This site on carbon monoxide dehydrogenase from unclassified Thermoplasmatales poses a mixed chemical problem. Its helices, strands and loops set greasy side chains among charged ones, so a binder has to cover nonpolar surface without leaving buried polar groups unpaired.

Target sequence: MQFNGEFEVAAPIKEVYSFLSDIDKIIAIIPDLLSVEKIDANSSRLSVKAGLSFIKGKFNLLFEIKDRKEDDSVAVSARGSGSGSSLDLKASYALRPVDAGKTAVSWNVEMTMGGMVASMGSRVLNGAAEKYIKTLTASFQRSFEDGTKQ

Starting nanobody: QVQLQESGGGLVQAGGSLRLSCAASGRTFIYFNMGWFRQAPGKEREFVATIDTIRDRTYYTDSVKGRFTISRDNAKNTVYLQMNSLKPDDTAVYYCAAGRAGLRRLTLPESFDYWGQGTQVTVSS

Predicted complex (target, then binder):
Amino acid sequence: MQFNGEFEVAAPIKEVYSFLSDIDKIIAIIPDLLSVEKIDANSSRLSVKAGLSFIKGKFNLLFEIKDRKEDDSVAVSARGSGSGSSLDLKASYALRPVDAGKTAVSWNVEMTMGGMVASMGSRVLNGAAEKYIKTLTASFQRSFEDGTKQ
Amino acid sequence: QVQLQESGGGLVQAGGSLRLSCAASGRTFIYFNMGWFRQAPGKEREFVATIDTIRDRTYYTDSVKGRFTISRDNAKNTVYLQMNSLKPDDTAVYYCAAGRAGLRRLTLPESFDYWGQGTQVTVSS
Repeated sequence: MQFNGEFEVAAPIKEVYSFLSDIDKIIAIIPDLLSVEKIDANSSRLSVKAGLSFIKGKFNLLFEIKDRKEDDSVAVSARGSGSGSSLDLKASYALRPVDAGKTAVSWNVEMTMGGMVASMGSRVLNGAAEKYIKTLTASFQRSFEDGTKQ
Repeated sequence: QVQLQESGGGLVQAGGSLRLSCAASGRTFIYFNMGWFRQAPGKEREFVATIDTIRDRTYYTDSVKGRFTISRDNAKNTVYLQMNSLKPDDTAVYYCAAGRAGLRRLTLPESFDYWGQGTQVTVSS
């Protein structure tokens, strides 16, 4: 499955890159995070609650930053398993300044799922993945907004 | 999951100072926004101060600005509230809270998933 899109963030490109290039900051916005075991600056083992509302349980993921280009792009991967299913995810984020206080983020995600969850069909999996990506994007944007705003 | 334990409450005269501490369990502390809320008898729990984990920004309710300071020590998994120039109106049970980054507003109790047991602060006139 492949997904792509673009959104804007209310911050200068240097601040957005600093966020995306710091594994701890990226992990902080991951939905349904249960536990973290840091390996090094580029990798951590995560447990997350399953992203599908009808599947209970957790995924154990190896999360890695695979590449960094200062103020330009970051590439990440997540792979692992849980609840009879498997996940292999690769994502990239490309940054472009819009103005002094705003950055455009172009993202691409390639995702392969296997086991029990893969048998549910592509329409159901695409819908769940799109909902999860929308939640993550909103969390990313809110990290740069005034914490007192609605 | 995280467990939170407040300490440092007590009885103090108006104009005095207290430092509250909140110790967090586990290795996930650095991934949470941290906050202090308080509840006086017969009142709803109210926002006092928060510190976000992404940018270390601090937010204060208007009545404590300039008197209270929130800070965090990630090496010790601890968040602090330094309370100076205390007033009788500051009397309340103070709760430490932890919430997930980037999801919701930092001034609302609903934005925080984990709460401590509370510590009593009493300011006498």

Residues are numbered sequentially along each chain, not by an antibody scheme, and every edit is to the nanobody. Structures and effects on binding all come from computation, not experiment.

What do T28L, D56Y, R100K and L103Q do together?

Prediction: The variant scores above the starting design and becomes the current lead. In CDR1, Leu28 keeps threonine's contact with target Ser35 and also reaches Val36, a natural partner for a greasy side chain. In CDR3, Lys100 preserves the hydrogen bond to the backbone of target Ile30 but leaves Asp32. The binder's Gln103 only grazes target Arg142, and position 56 has no lasting contact before or after. No edit can be credited alone.

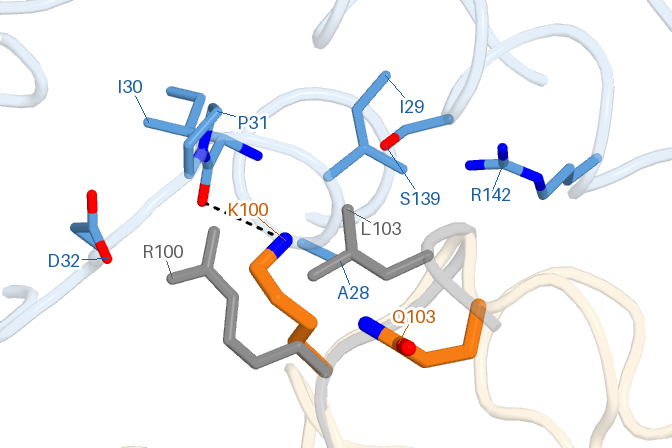
R100K and L103Q near target Ile30, Asp32 and Arg142, with old side chains gray, new ones orange and target residues blue. Here and below, any dashes link polar atoms that lie close in one sampled model; the text follows the consensus of the predictions, so the two can differ.

How does I54V, in CDR2, fare?

Prediction: Computed binding goes down, and the edit is dropped. Valine, one carbon shorter, still meets target Phe19 and Ser143 and keeps a backbone hydrogen bond to Lys25. It no longer nestles against that lysine, which may be the cost in this setting.

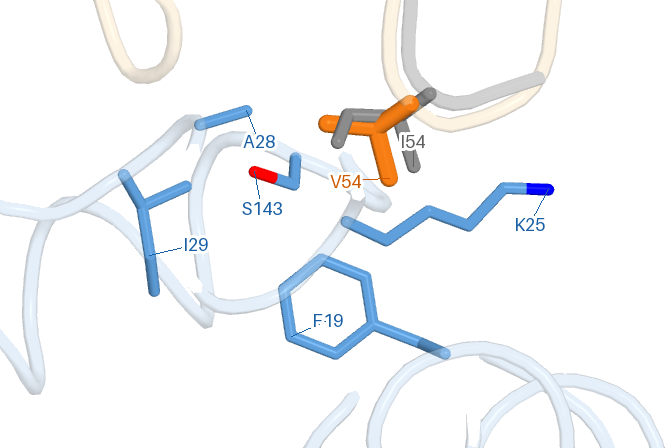
I54V beside target Phe19, Lys25 and Ser143.

What follows from A101P in CDR3?

Prediction: The design scores far below the current lead and is discarded. Ala101 rests against target Ala28, whereas the proline variant cannot be placed reliably on the target. Proline restricts the backbone and removes its amide hydrogen, which may disrupt the loop's shape.

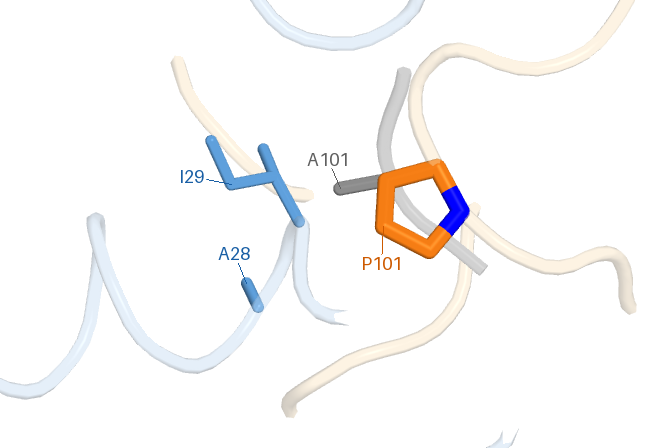
A101P beside target Ala28 and Ile29.

What about Y56D with L106I?

Prediction: Computed binding goes up, and both edits stay. Restored in place of an unengaged tyrosine, Asp56 forms a salt bridge with target Lys25, though it had none in the starting design. Ile106, like leucine, lies against target Gly147 and bonds to it backbone to backbone. The binder's Arg55 also shifts from target Glu15 and Phe144 toward Arg142 and Ser143. The new charge pair is a plausible cause, but its effect is not isolated.

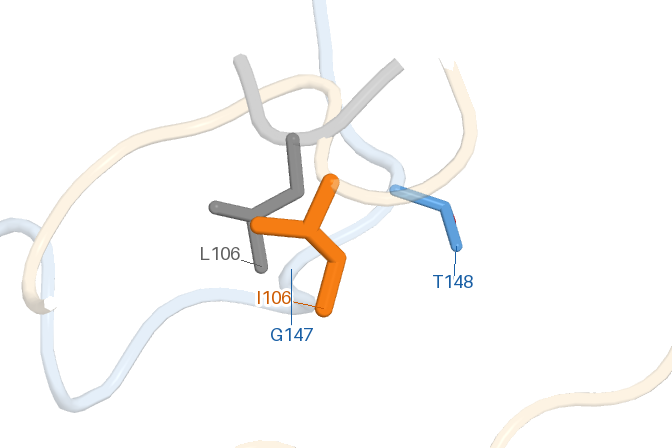
L106I beside target Gly147 and Thr148.

What does I54V do on this background?

Prediction: This time it scores above the current lead and is kept. Val54 holds on to target Phe19 and Lys25 but gives up Ala28, Ile29, Ser143 and the backbone hydrogen bond, while the binder's Lys100 picks up Ile29. These contacts do not explain the gain. The reversal from round two suggests that the outcome depends on the residues at binder position 56 or 106.

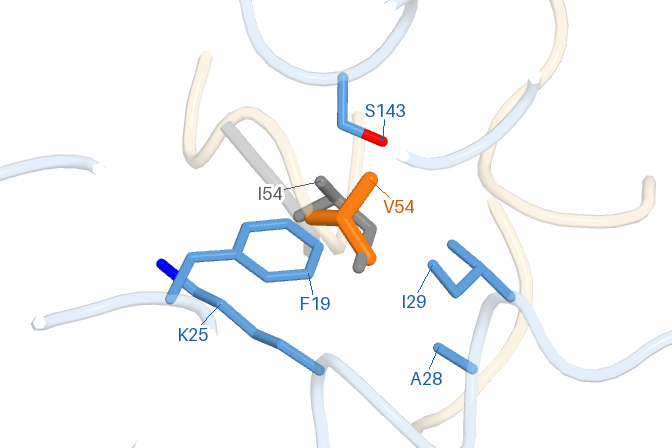
I54V among target Phe19, Lys25, Ala28, Ile29 and Ser143.

Where does Y59F, in CDR2, leave the design?

Prediction: It lands below the current lead, so tyrosine stays. Without the hydroxyl, the ring still touches target Thr148 and adds Gly147, but the binder's Arg55 swings back toward target Glu15 and Phe144. The hydroxyl has no hydrogen bond to the target in the current lead, so its value may be indirect.

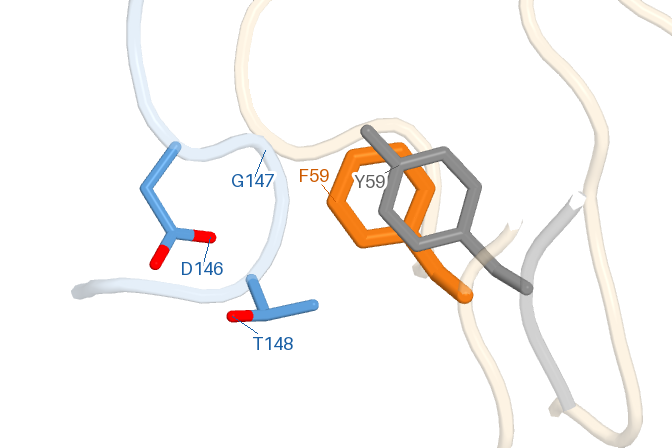
Y59F beside target Gly147 and Thr148.

What is the effect of F32L in CDR1?

Prediction: Computed binding rises, and the edit is carried forward. Neither side chain has a lasting contact with the target. Elsewhere, the binder's Val54 regains its backbone hydrogen bond to target Lys25, and its Arg105 pairs with the backbone of target Gly147. The smaller residue may let the loops settle differently.

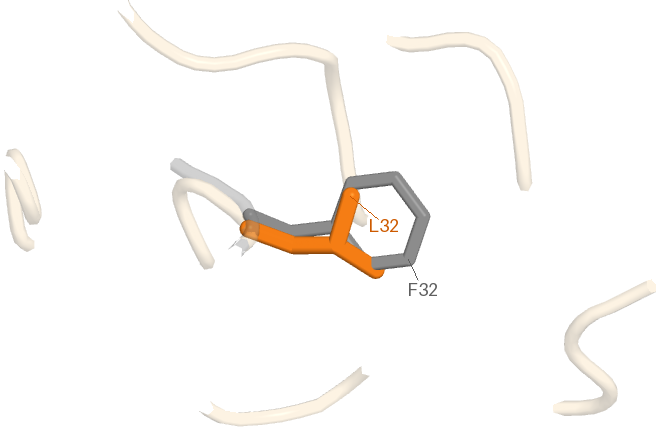
F32L, with no target residue close enough to be drawn.

What happens next door with Y31N?

Prediction: Computed binding goes down sharply, and the edit is rejected. Tyr31 hydrogen-bonds to target Asp24 and lays its ring against Ile27, Ala28 and Val36. Asparagine instead bonds to the backbone of target Ala28 and touches Leu33. It probably lacks the reach and breadth to cover the nonpolar patch while engaging the aspartate.

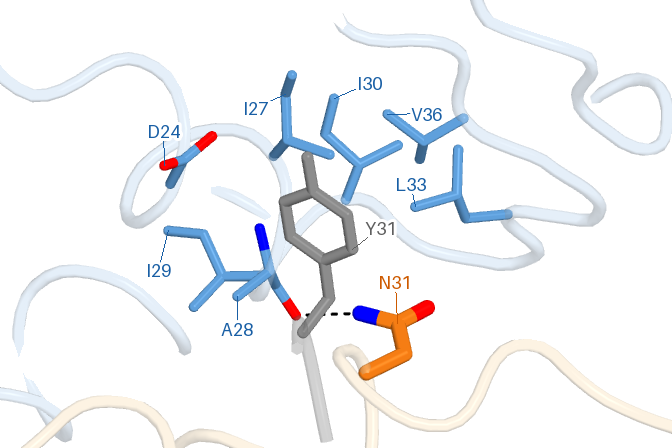
Y31N among target Asp24, Ile27, Ala28, Leu33 and Val36.

How does the charge reversal R104D, in CDR3, play out?

Prediction: It scores about level with the current lead, which stands. Arg104 forms a salt bridge with target Glu145 and leans on Arg142 and Lys149. Aspartate keeps only the Arg142 contact and puts like charge near Glu145. With both charges on the target here, attraction and repulsion may roughly cancel for either residue.

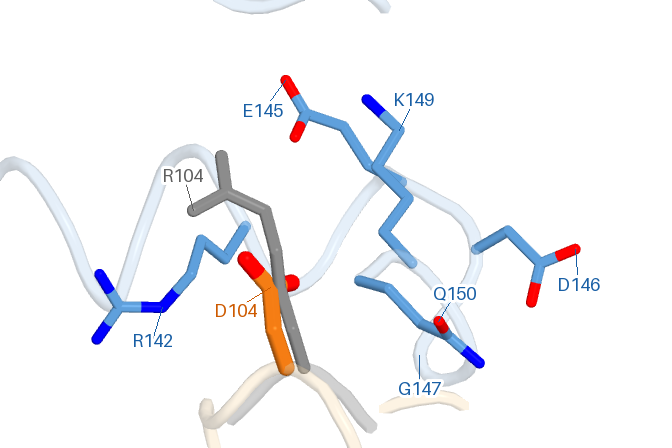
R104D near target Arg142, Glu145 and Lys149.

What comes of R55S with I106L?

Prediction: The pair scores below the current lead and is set aside. Arg55 hydrogen-bonds to the backbone at target Arg142 and Glu145, whereas the short serine bonds to that of Ser143 and touches Phe144. Leu106 keeps the same hold on target Gly147. Losing arginine's reach seems the likelier cause, though the edits are not separated.

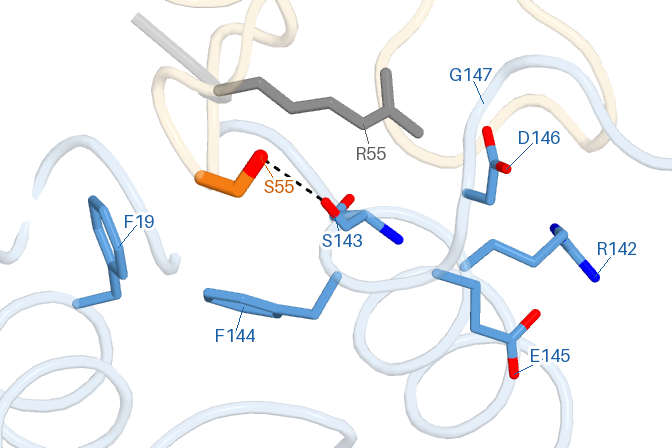
R55S near target Arg142, Ser143, Phe144 and Glu145.

How do Y31H, R57G, Y59S and K100G fare as a group?

Prediction: Computed binding falls steeply, and none is kept. No dependable bound arrangement emerges. The edits remove Tyr31's ring and hydroxyl from the patch by target Asp24, Tyr59's ring from target Thr148, and Lys100's side chain from target Ala28 and Ile30. The binder's Arg57 only brushes target Asp146 to begin with. The blame cannot be apportioned.

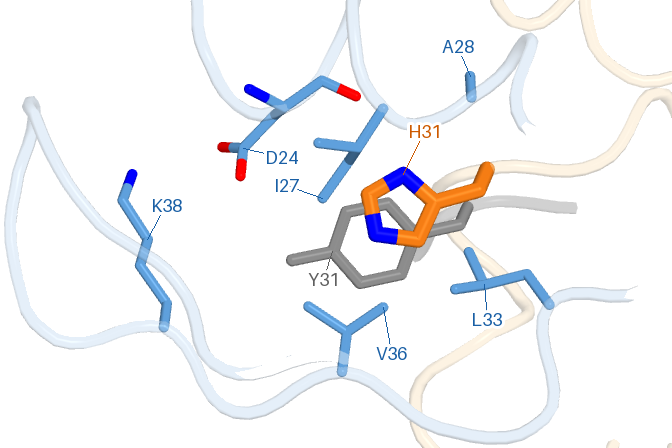
Y31H near target Asp24, Ile27, Ala28 and Val36.

What does L108W do in CDR3?

Prediction: Computed binding is essentially unchanged, and leucine stays. Tryptophan turns a glancing touch on target Gln150 into a fuller contact. That polar residue ends the target chain and probably offers little for a large ring to bury.

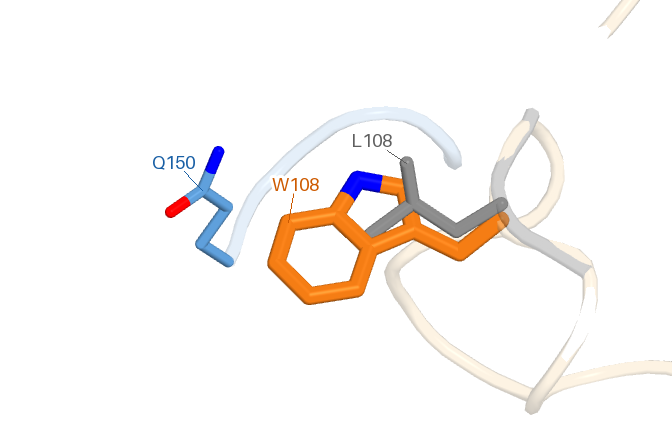
L108W beside target Gln150.

What results from Y31A with Y59F?

Prediction: The variant scores far below the current lead and is dropped. Ala31 touches only target Ala28, abandoning Asp24, Ile27 and Val36, while Phe59 again meets target Gly147 and Thr148. Y59F alone cost less on an earlier lead, so the missing Tyr31 ring and hydroxyl probably explain much of the fall.

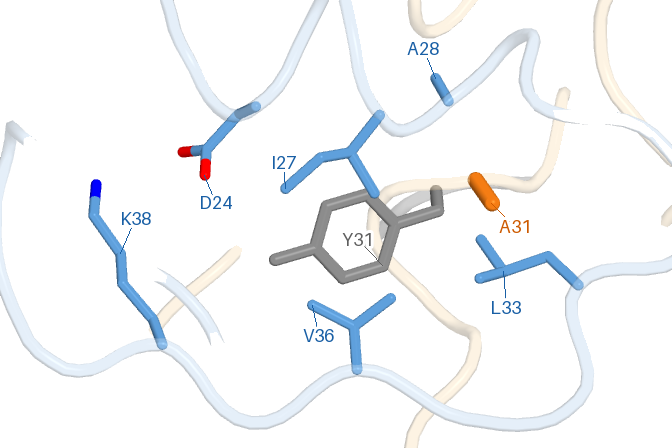
Y31A near target Asp24, Ile27, Ala28 and Val36.

What about Y31Q with G102L?

Prediction: Computed binding goes down a long way, and neither edit survives. Gln31 bonds to the backbone at target Ile27, Ala28 and Ile30 but loses Asp24 and Val36. In CDR3, Leu102 keeps glycine's backbone hydrogen bond to target Arg142 and adds contact with Ile29, Ser139 and Ser143. The result fits the other Tyr31 replacements, although leucine's own effect is unknown.

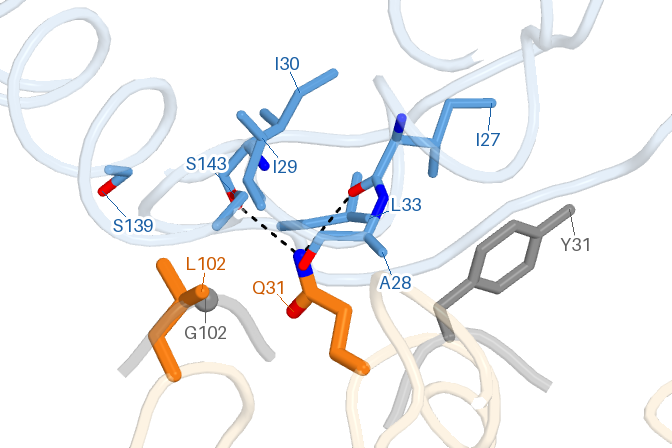
Y31Q and G102L among target Ile27, Ala28, Ile29, Ser139 and Ser143.

How does R27H, in CDR1, compare?

Prediction: It scores on a par with the current lead and is not adopted. Arginine skims target Val36 and Glu37, and histidine only Val36, so the position seems too peripheral to matter much.

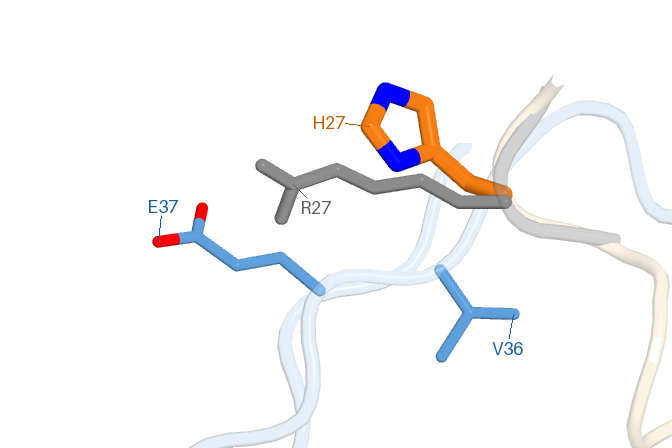
R27H near target Val36 and Glu37.

The best design comes from round seven, carrying T28L, F32L, I54V, R100K, L103Q and L106I. It scores far above the start, and its interface is predicted with confidence.

Final nanobody: QVQLQESGGGLVQAGGSLRLSCAASGRLFIYLNMGWFRQAPGKEREFVATIDTVRDRTYYTDSVKGRFTISRDNAKNTVYLQMNSLKPDDTAVYYCAAGKAGQRRITLPESFDYWGQGTQVTVSS

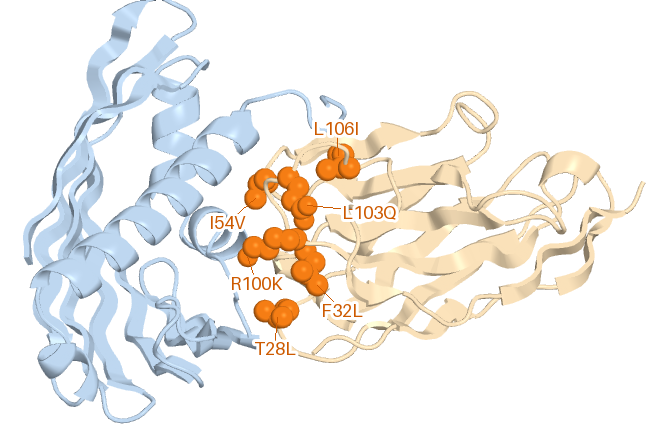
The whole final complex, with the target pale blue, the binder pale orange and side chains that differ from the start as orange spheres.

Above all, the predictions favor tyrosine at binder position 31, its ring over target Ile27, Ala28 and Val36 and its hydroxyl able to reach Asp24. They also favor Ala101 against target Ala28, Tyr59 by Thr148, and leucine over phenylalanine at binder position 32. Val54 suits the patch by target Phe19, but only in the later setting with Asp56 and Ile106.

With less certainty, they favor a greasy Leu28 along the target's strand, an acidic Asp56 facing target Lys25, and long hydrogen-bond donors at binder positions 55 and 100 to reach the target's backbone. The binder's Arg105 and Ile106 pair with the Gly147 loop through their own backbone.

The changes to avoid are proline at 101, phenylalanine at 59 and smaller residues at 31. The edits tried at binder positions 27, 104 and 108 make little predicted difference, so an extra contact or salt bridge need not mean a better design.